The starting design was an antibody Fv set against a glutaredoxin family protein from Actinomycetes.

Target sequence: MTTVTLIGKPGCHLCEDARAVVDAVLAEFPGVGMLERSILDDPALHERYWDEIPVVMIDDAVHTIYRVDADRLRAALAAAQA

Starting heavy chain (HC) and light chain (LC): VH: QVQLQESGPGLVAPSQSLSITCTVSGFSLTEQDVNWVRQPPGKGLEWLGMISALGLTAYNSALKSRLSISKDNSKSQVFLKMNSLHTDDTARYYCARQDDGAVAYWGQGTTVTVSS VL: DIVLTQSPASLSASVGETVTITCRASGNVLGKLAWYQQKQGKSPQLLVYYAERLKDGVPSRFSGSGSGTQYSLKINSLQPDDFGSYYCQHSRNKKSTFGGGTKLEIK

The predicted pose of the binder on its target:
């Protein structure tokens, strides 16, 4: 099952923007899972991504950082499920 | 109310070390990043370094060999240490909280003069 | 380290005018660029972050734009309270740098 992971933290305004875009796109892909992670709860994520949030991953690969383009995410998910 | 307040020595001799304490309130150091910035008299802002919520540090490359940033989460304090002072290190020193990749909350700053 | 070059270094303008201050980065900062206002004797105040997002409470006559290595701060219809110094700042790759500043004075 394809999974989208959003890595961020509480109080991050760009993370909220990214979540809104991800949620809207995932409504079109009911077979795709969604996970959220905070860099405050995971030292490895913090060390890796502290200055790059929000990070959107598709499975184990980084899709984008900072901003999410809905068309790019939609295309990547369609390709992952093909 | 988010507040940051710097406390430093005021006057320091060249070749000695500078220690400044930033005391914060209204937020937890376990959740927010803190930056150090200085401003020489009549000049612009210079980023010195930062310490992240979980304790990772980064420094201005030109100053890295002389700088150390640490914190005590339980005391709500962040510490800046700078060794081998020069008169060019005379400046107003700020601590500031970083939100969303930018420095949103600033202390009032403390002036440090390096003079014989 | 990425160097930020602000221009102009100083600028005189009248109340009611529109001004633009630019910030050029020596490398791509991916929009992770902020703008600050500093009044004489005061701490800097954040105006814009992520290139274009206004901090809450900042008047809408301020706007930021740009991408890659080229960024601008525009101030429409200058007010007396807008005179002071302005700095850009990037925070990419765990480090930060400020631009050299722009001093905005009343004409």

Numbering runs sequentially along each chain, not by an antibody scheme. HC CDR2 lay against the target's L40, H46 and E47, on helices, and its loop residue W50. HC CDR3 reached the helical H13. On the light chain, CDR1 and CDR3 met target D51, CDR1 also touched Y66, and CDR2 stretched from H13, L14 and D17 to R67.

Nothing was measured: all structures and effects here came from computational prediction. Each mutant was compared with the baseline, the best design up to that point.

## Mutant 1: HC A53F, LC K32S

HC A53, in CDR2, only grazed target L40 and H46. LC K32, in CDR1, hydrogen-bonded to the target D51 backbone and leaned on Y66. Predicted affinity fell steeply. The phenylalanine lay against I39, L40 and H46, but neighbouring HC S52 lost its hydrogen bond to H46, suggesting crowding. The serine kept only the Y66 contact, and either change could have been costly.

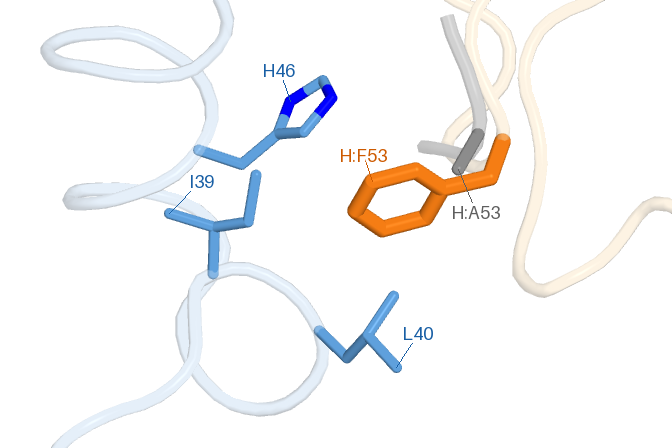
HC A53F beside target I39, L40 and H46, with the old side chain gray, the new one orange and target residues blue. Only one of the repeated predictions is pictured each time, with dashes for its possible hydrogen bonds; the text follows the consensus of the predictions, so the two can differ.

## Mutant 2: HC T57S, HC D100F

HC T57 brushed target W50, while HC D100, in CDR3, hydrogen-bonded to both side chain and backbone of target H13. This mutant came out behind in the prediction. The serine made no steady contact, and the phenylalanine touched H13 without bonding to it. Losing the carboxylate was the likelier cause, though LC contacts with target Y66 and D51 also slipped.

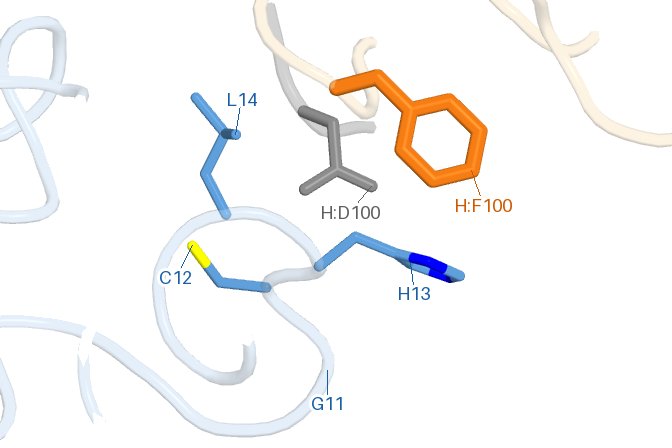
HC D100F with target G11, C12, H13 and L14.

## Mutant 3: HC L56K, LC R53Y

HC L56 rested on target H46, E47 and W50. LC R53, in CDR2, bonded to the target H13 backbone and formed a salt bridge with D17. Predicted binding was reduced. The lysine paired with E47 but left W50, the tyrosine traded the arginine's contacts for L14, and LC K94 lost its salt bridge to target D51. The new charge pair apparently did not cover these losses.

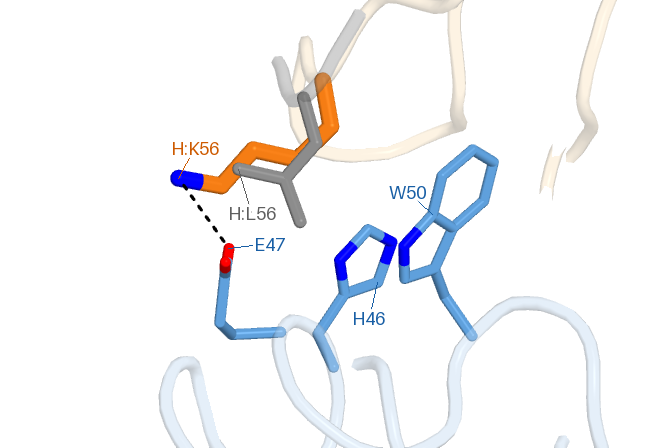
HC L56K with target H46, E47 and W50.

## Mutant 4: HC S52Y, LC K32I, LC Y49S, LC N93K

HC S52 hydrogen-bonded to target H46 and touched W50. LC K32 met target D51 and Y66, framework LC Y49 skimmed H13, and LC N93 bonded to D51 through its backbone. The result was a poorer predicted binder. The tyrosine lay against H46 and W50 without the hydrogen bond, and HC L56 lost both, perhaps displaced by the ring. The isoleucine kept only Y66, the serine made no steady contact and the lysine retained the backbone bond. No single change could be blamed.

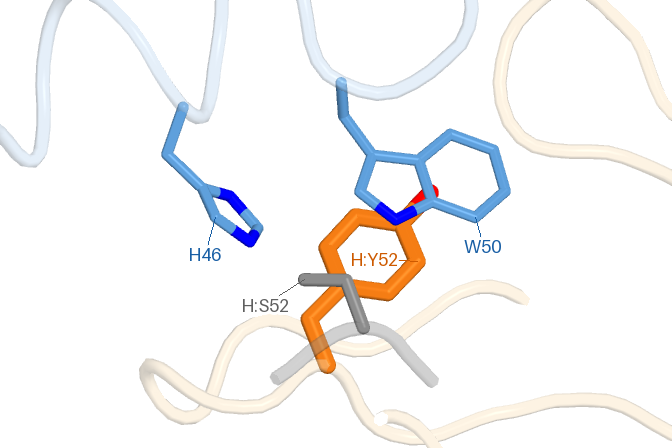
HC S52Y with target H46 and W50.

## Mutant 5: HC E31D, HC L54M

HC E31, in CDR1, touched target L40, and HC L54 sat against L40 and H46. Predicted binding was essentially unchanged. The aspartate added a backbone hydrogen bond to target K9, and the methionine extended to P43. Both changes kept the original chemistry, which probably explains the tolerance.

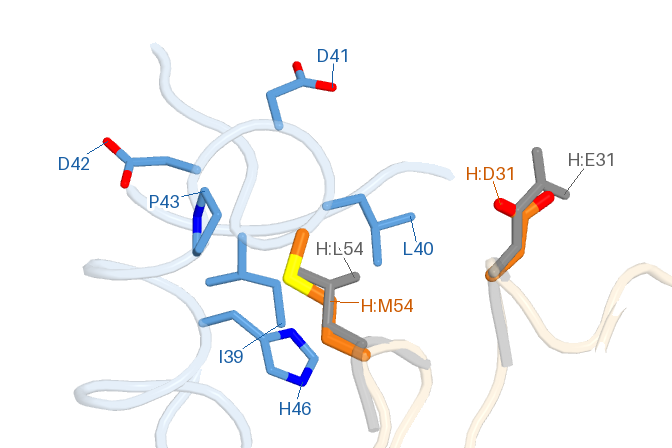
HC L54M and HC E31D along target I39 to P43 and H46.

## Mutant 6: HC L56F, HC D100T, LC L30K, LC Y49R

HC L56 covered target H46, E47 and W50, and HC D100 held H13. LC L30 lay against target Y66, and LC Y49 was at the edge of H13. The mutant came out far behind in the prediction. The phenylalanine kept only H46, the threonine touched C12 instead of H13, and the lysine and arginine hardly reached Y66 and H13, respectively. Weakening several patches at once probably added up.

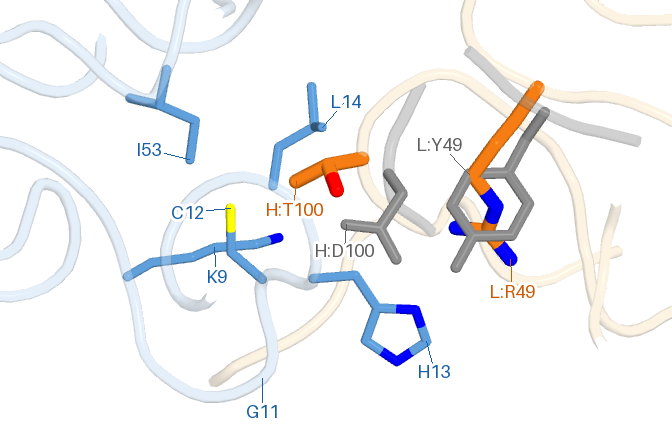
HC D100T and LC Y49R near target C12, H13 and L14.

## Mutant 7: HC L54V, LC K94Q

HC L54 contacted target L40 and H46. LC K94, in CDR3, lay along target W50 and held D51 by a salt bridge and a backbone hydrogen bond. Predicted binding was greatly reduced. The model could not place this Fv reliably, so new contacts could not be read. Removing the charge facing D51 was a plausible cause, as was shortening the leucine.

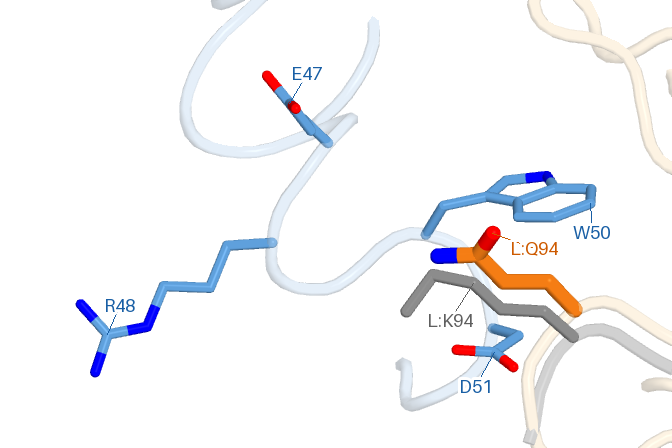
LC K94Q with target E47, R48, W50 and D51.

## Mutant 8: HC Q32H

HC Q32, in CDR1, made only glancing contact with target K9. Predicted affinity stayed about level. The histidine was just as peripheral, and a new backbone bond from HC E31 to K9 brought no evident benefit.

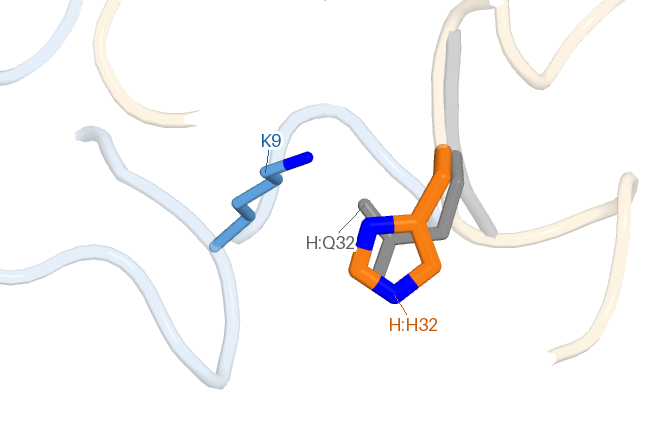
HC Q32H near target K9.

## Mutant 9: LC Y49R, LC R53E

LC Y49 grazed target H13, and LC R53 engaged H13 and D17. Predicted affinity fell. The new arginine stayed marginal, while the glutamate bonded to H13 but put a negative charge beside D17. HC D100 lost its bond to the H13 side chain, and LC E52 its salt bridge to target R67. Repulsion and competition for the histidine were likely contributors.

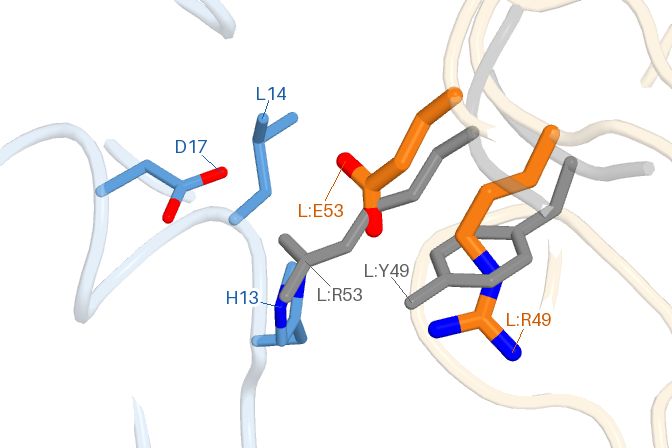
LC R53E and LC Y49R with target H13, L14 and D17.

## Mutant 10: LC E52D, LC N93A

LC E52 formed a salt bridge with target R67, and LC N93 a backbone hydrogen bond with target D51. The prediction put this mutant about even with the baseline. Both interactions survived, presumably because the shorter acid still reached and a backbone bond did not need the asparagine side chain.

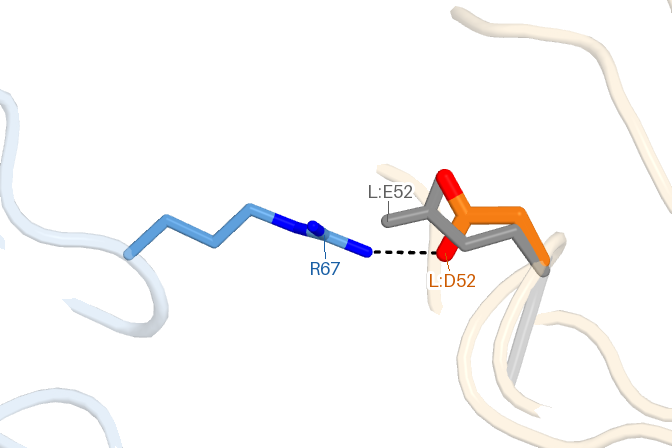
LC E52D with target R67.

## Mutant 11: HC L54F

HC L54 nestled against target L40 and H46. With phenylalanine there, the Fv was a poorer predicted binder. The ring added P43, but HC L56 came away from target W50. Methionine had reached P43 without that loss, so a rigid ring may have fitted less well than an aliphatic chain.

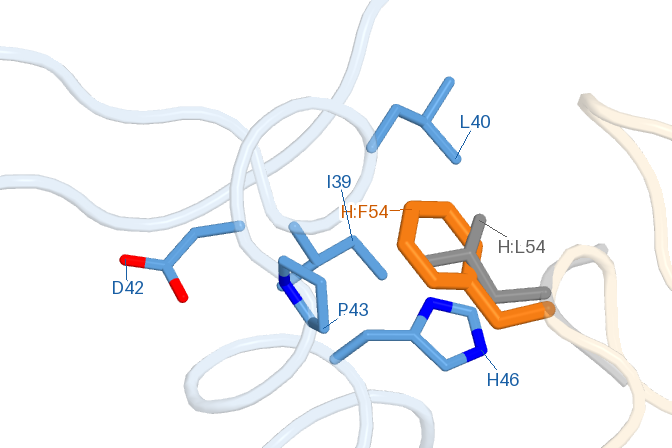
HC L54F with target I39, L40, D42, P43 and H46.

## Mutant 12: HC A53S

HC A53 sat just at the edge of target L40 and H46. Predicted binding was reduced. The serine made the same faint contacts, which left the result unexplained. A hydroxyl with no partner beside the leucine was one possibility.

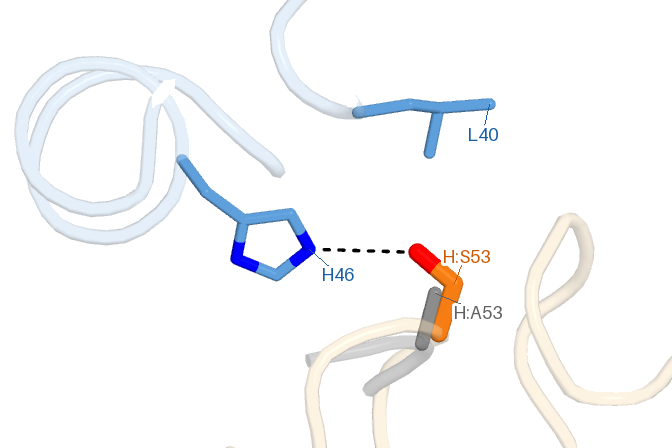
HC A53S near target L40 and H46.

## Mutant 13: LC R53N

LC R53 touched target H13, bonded to its backbone and paired with D17. Predicted affinity barely moved. The asparagine gave up those contacts and hydrogen-bonded to target R67, while HC D100 gained a bond to the L14 backbone. The D17 salt bridge therefore seemed replaceable, at least by a small neutral polar residue.

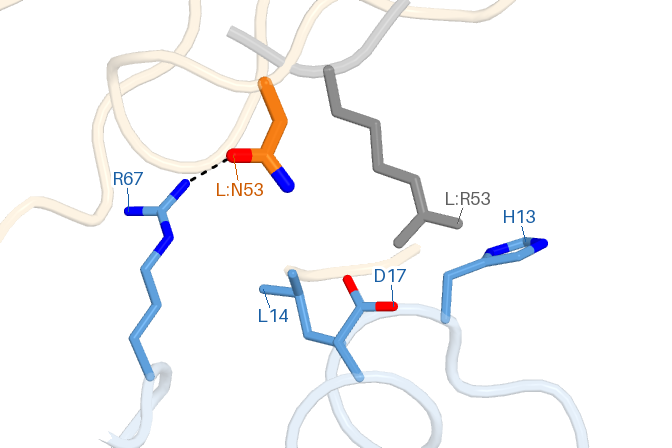
LC R53N with target H13, L14, D17 and R67.

## Mutant 14: HC L56M, HC D100P

HC L56 spanned target H46, E47 and W50, and HC D100 was hydrogen-bonded to H13. Predicted affinity dropped sharply. The methionine lost W50, and the proline touched target C12 and I53 instead of H13. Proline has no side-chain hydrogen-bonding group and constrains the backbone, which made it the stronger suspect, though it was not tested alone.

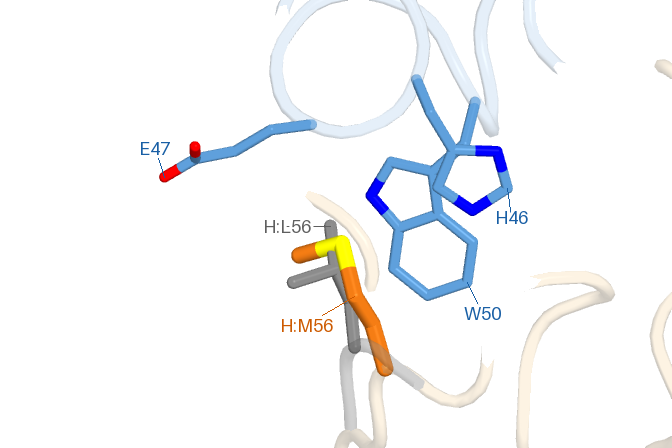
HC L56M with target H46, E47 and W50.

## Mutant 15: HC S52T, LC K94R

HC S52 bonded to target H46 beside W50, and LC K94 lay along W50, paired with D51. This mutant came out far ahead in the prediction, and both changes entered the baseline.

The threonine kept the hydrogen bond and added nonpolar contact with H46. The arginine kept the lysine's interactions and also bonded to the backbone of target E47 and R48, where a helix ends and free carbonyls would suit a guanidinium group. LC R92 now touched target Y66, although the contacts of HC L56 with W50 and LC N93 with D51 were lost. Each change plausibly helped by extending an existing interaction, but their shares could not be separated.

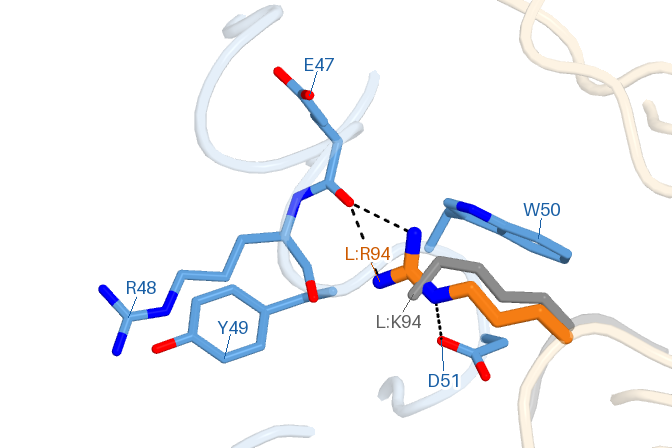
LC K94R with target E47, R48, Y49, W50 and D51.

## Mutant 16: LC K32M

LC K32 still bonded to the target D51 backbone and leaned on Y66. Predicted binding improved, and the methionine was carried forward. It kept only Y66, while LC R92 gained a hydrogen bond to that tyrosine and a salt bridge to target E52. A long, uncharged chain may have suited the aromatic ring and let the arginine settle. Serine and isoleucine had been tried here only alongside other changes.

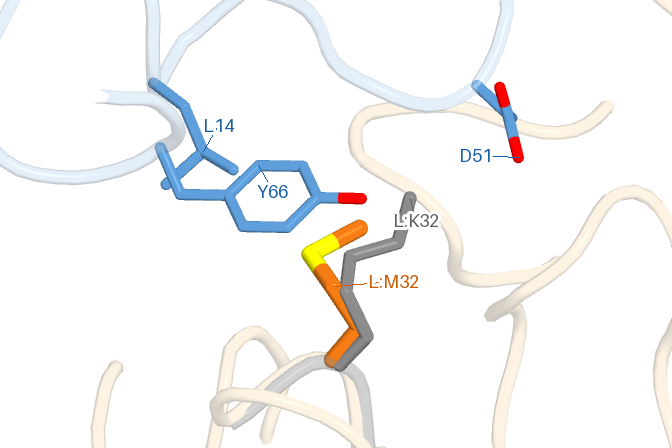
LC K32M with target L14, D51 and Y66.

## Mutant 17: HC E31S, HC Q32H, HC D33N, HC V103L

In this baseline, HC E31 touched target L40 and bonded to K9 through its backbone. HC Q32 and HC D33 brushed target K9 and W50, respectively, and HC V103 had no steady contact. Predicted affinity rose, and all four changes were kept. The serine retained the K9 bond but lost L40, and the others stayed peripheral, so contacts did not explain the gain. Removing acids near a largely acidic surface may have helped; Q32H alone had been neutral on the starting design.

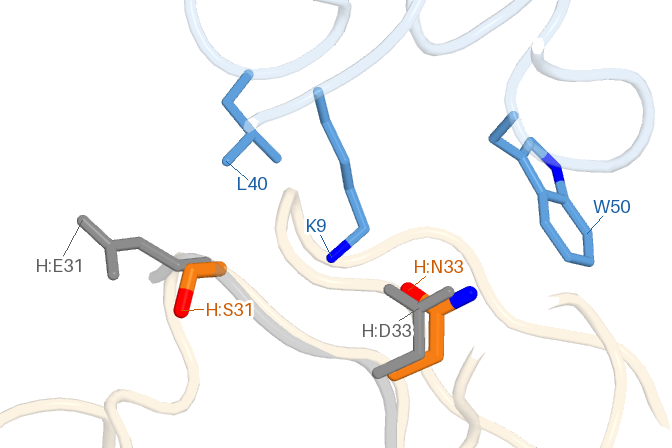
HC E31S and HC D33N with target K9, L40 and W50.

## Mutant 18: HC S31G

HC S31 held target K9 through its backbone. Predicted binding was effectively the same, and the baseline kept its serine. Glycine made the same bond, suggesting that the side chain contributed little.

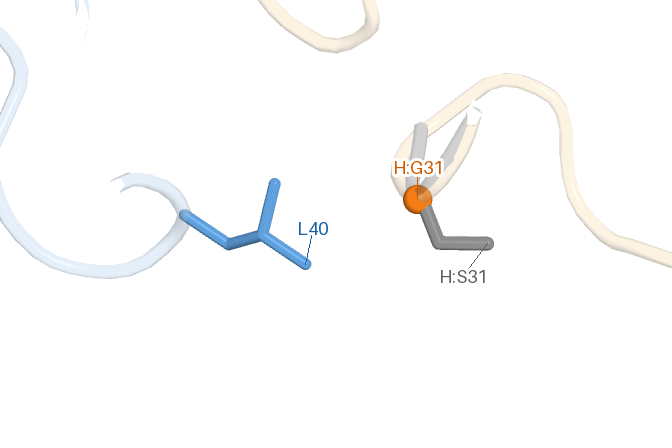
HC S31G near target L40.

## What the predictions favored

The best design was mutant 17, a far better predicted binder than the start, with a confidently modelled interface. It carried HC E31S, Q32H, D33N, S52T and V103L, and LC K32M and K94R.

Final sequences: VH: QVQLQESGPGLVAPSQSLSITCTVSGFSLTSHNVNWVRQPPGKGLEWLGMITALGLTAYNSALKSRLSISKDNSKSQVFLKMNSLHTDDTARYYCARQDDGALAYWGQGTTVTVSS VL: DIVLTQSPASLSASVGETVTITCRASGNVLGMLAWYQQKQGKSPQLLVYYAERLKDGVPSRFSGSGSGTQYSLKINSLQPDDFGSYYCQHSRNRKSTFGGGTKLEIK

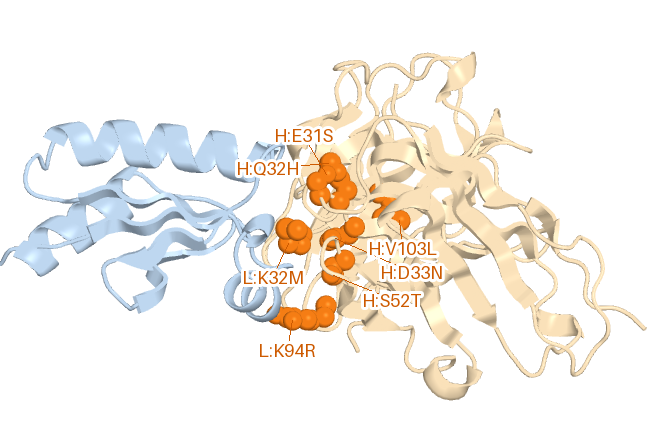
The final complex, with the target pale blue, the binder pale orange and side chains that differ from the start as orange spheres.

Around target H46 to D51, the predictions favored arginine at LC 94, reaching both acid and backbone, together with a small hydroxyl residue, threonine, at HC 52. Aliphatic neighbours completed this patch: HC M50, alanine at HC 53, leucine or methionine at HC 54, and leucine at HC 56. Target Y66 was best served by nonpolar LC L30 and M32, with LC R92 alongside. Target R67 paired with either acid at LC 52, and H13 with aspartate at HC 100, whose replacements always came out behind, though never tested alone. HC 31, HC 32 and LC 93 appeared more permissive.

The predictions argued against aromatic rings at HC 52, 53, 54 and 56, serine at HC 53, an acid at LC 53 facing target D17, and loss of the positive charge at LC 94. Of these, only HC L54F and HC A53S were isolated as single changes; the rest were inferred from combinations.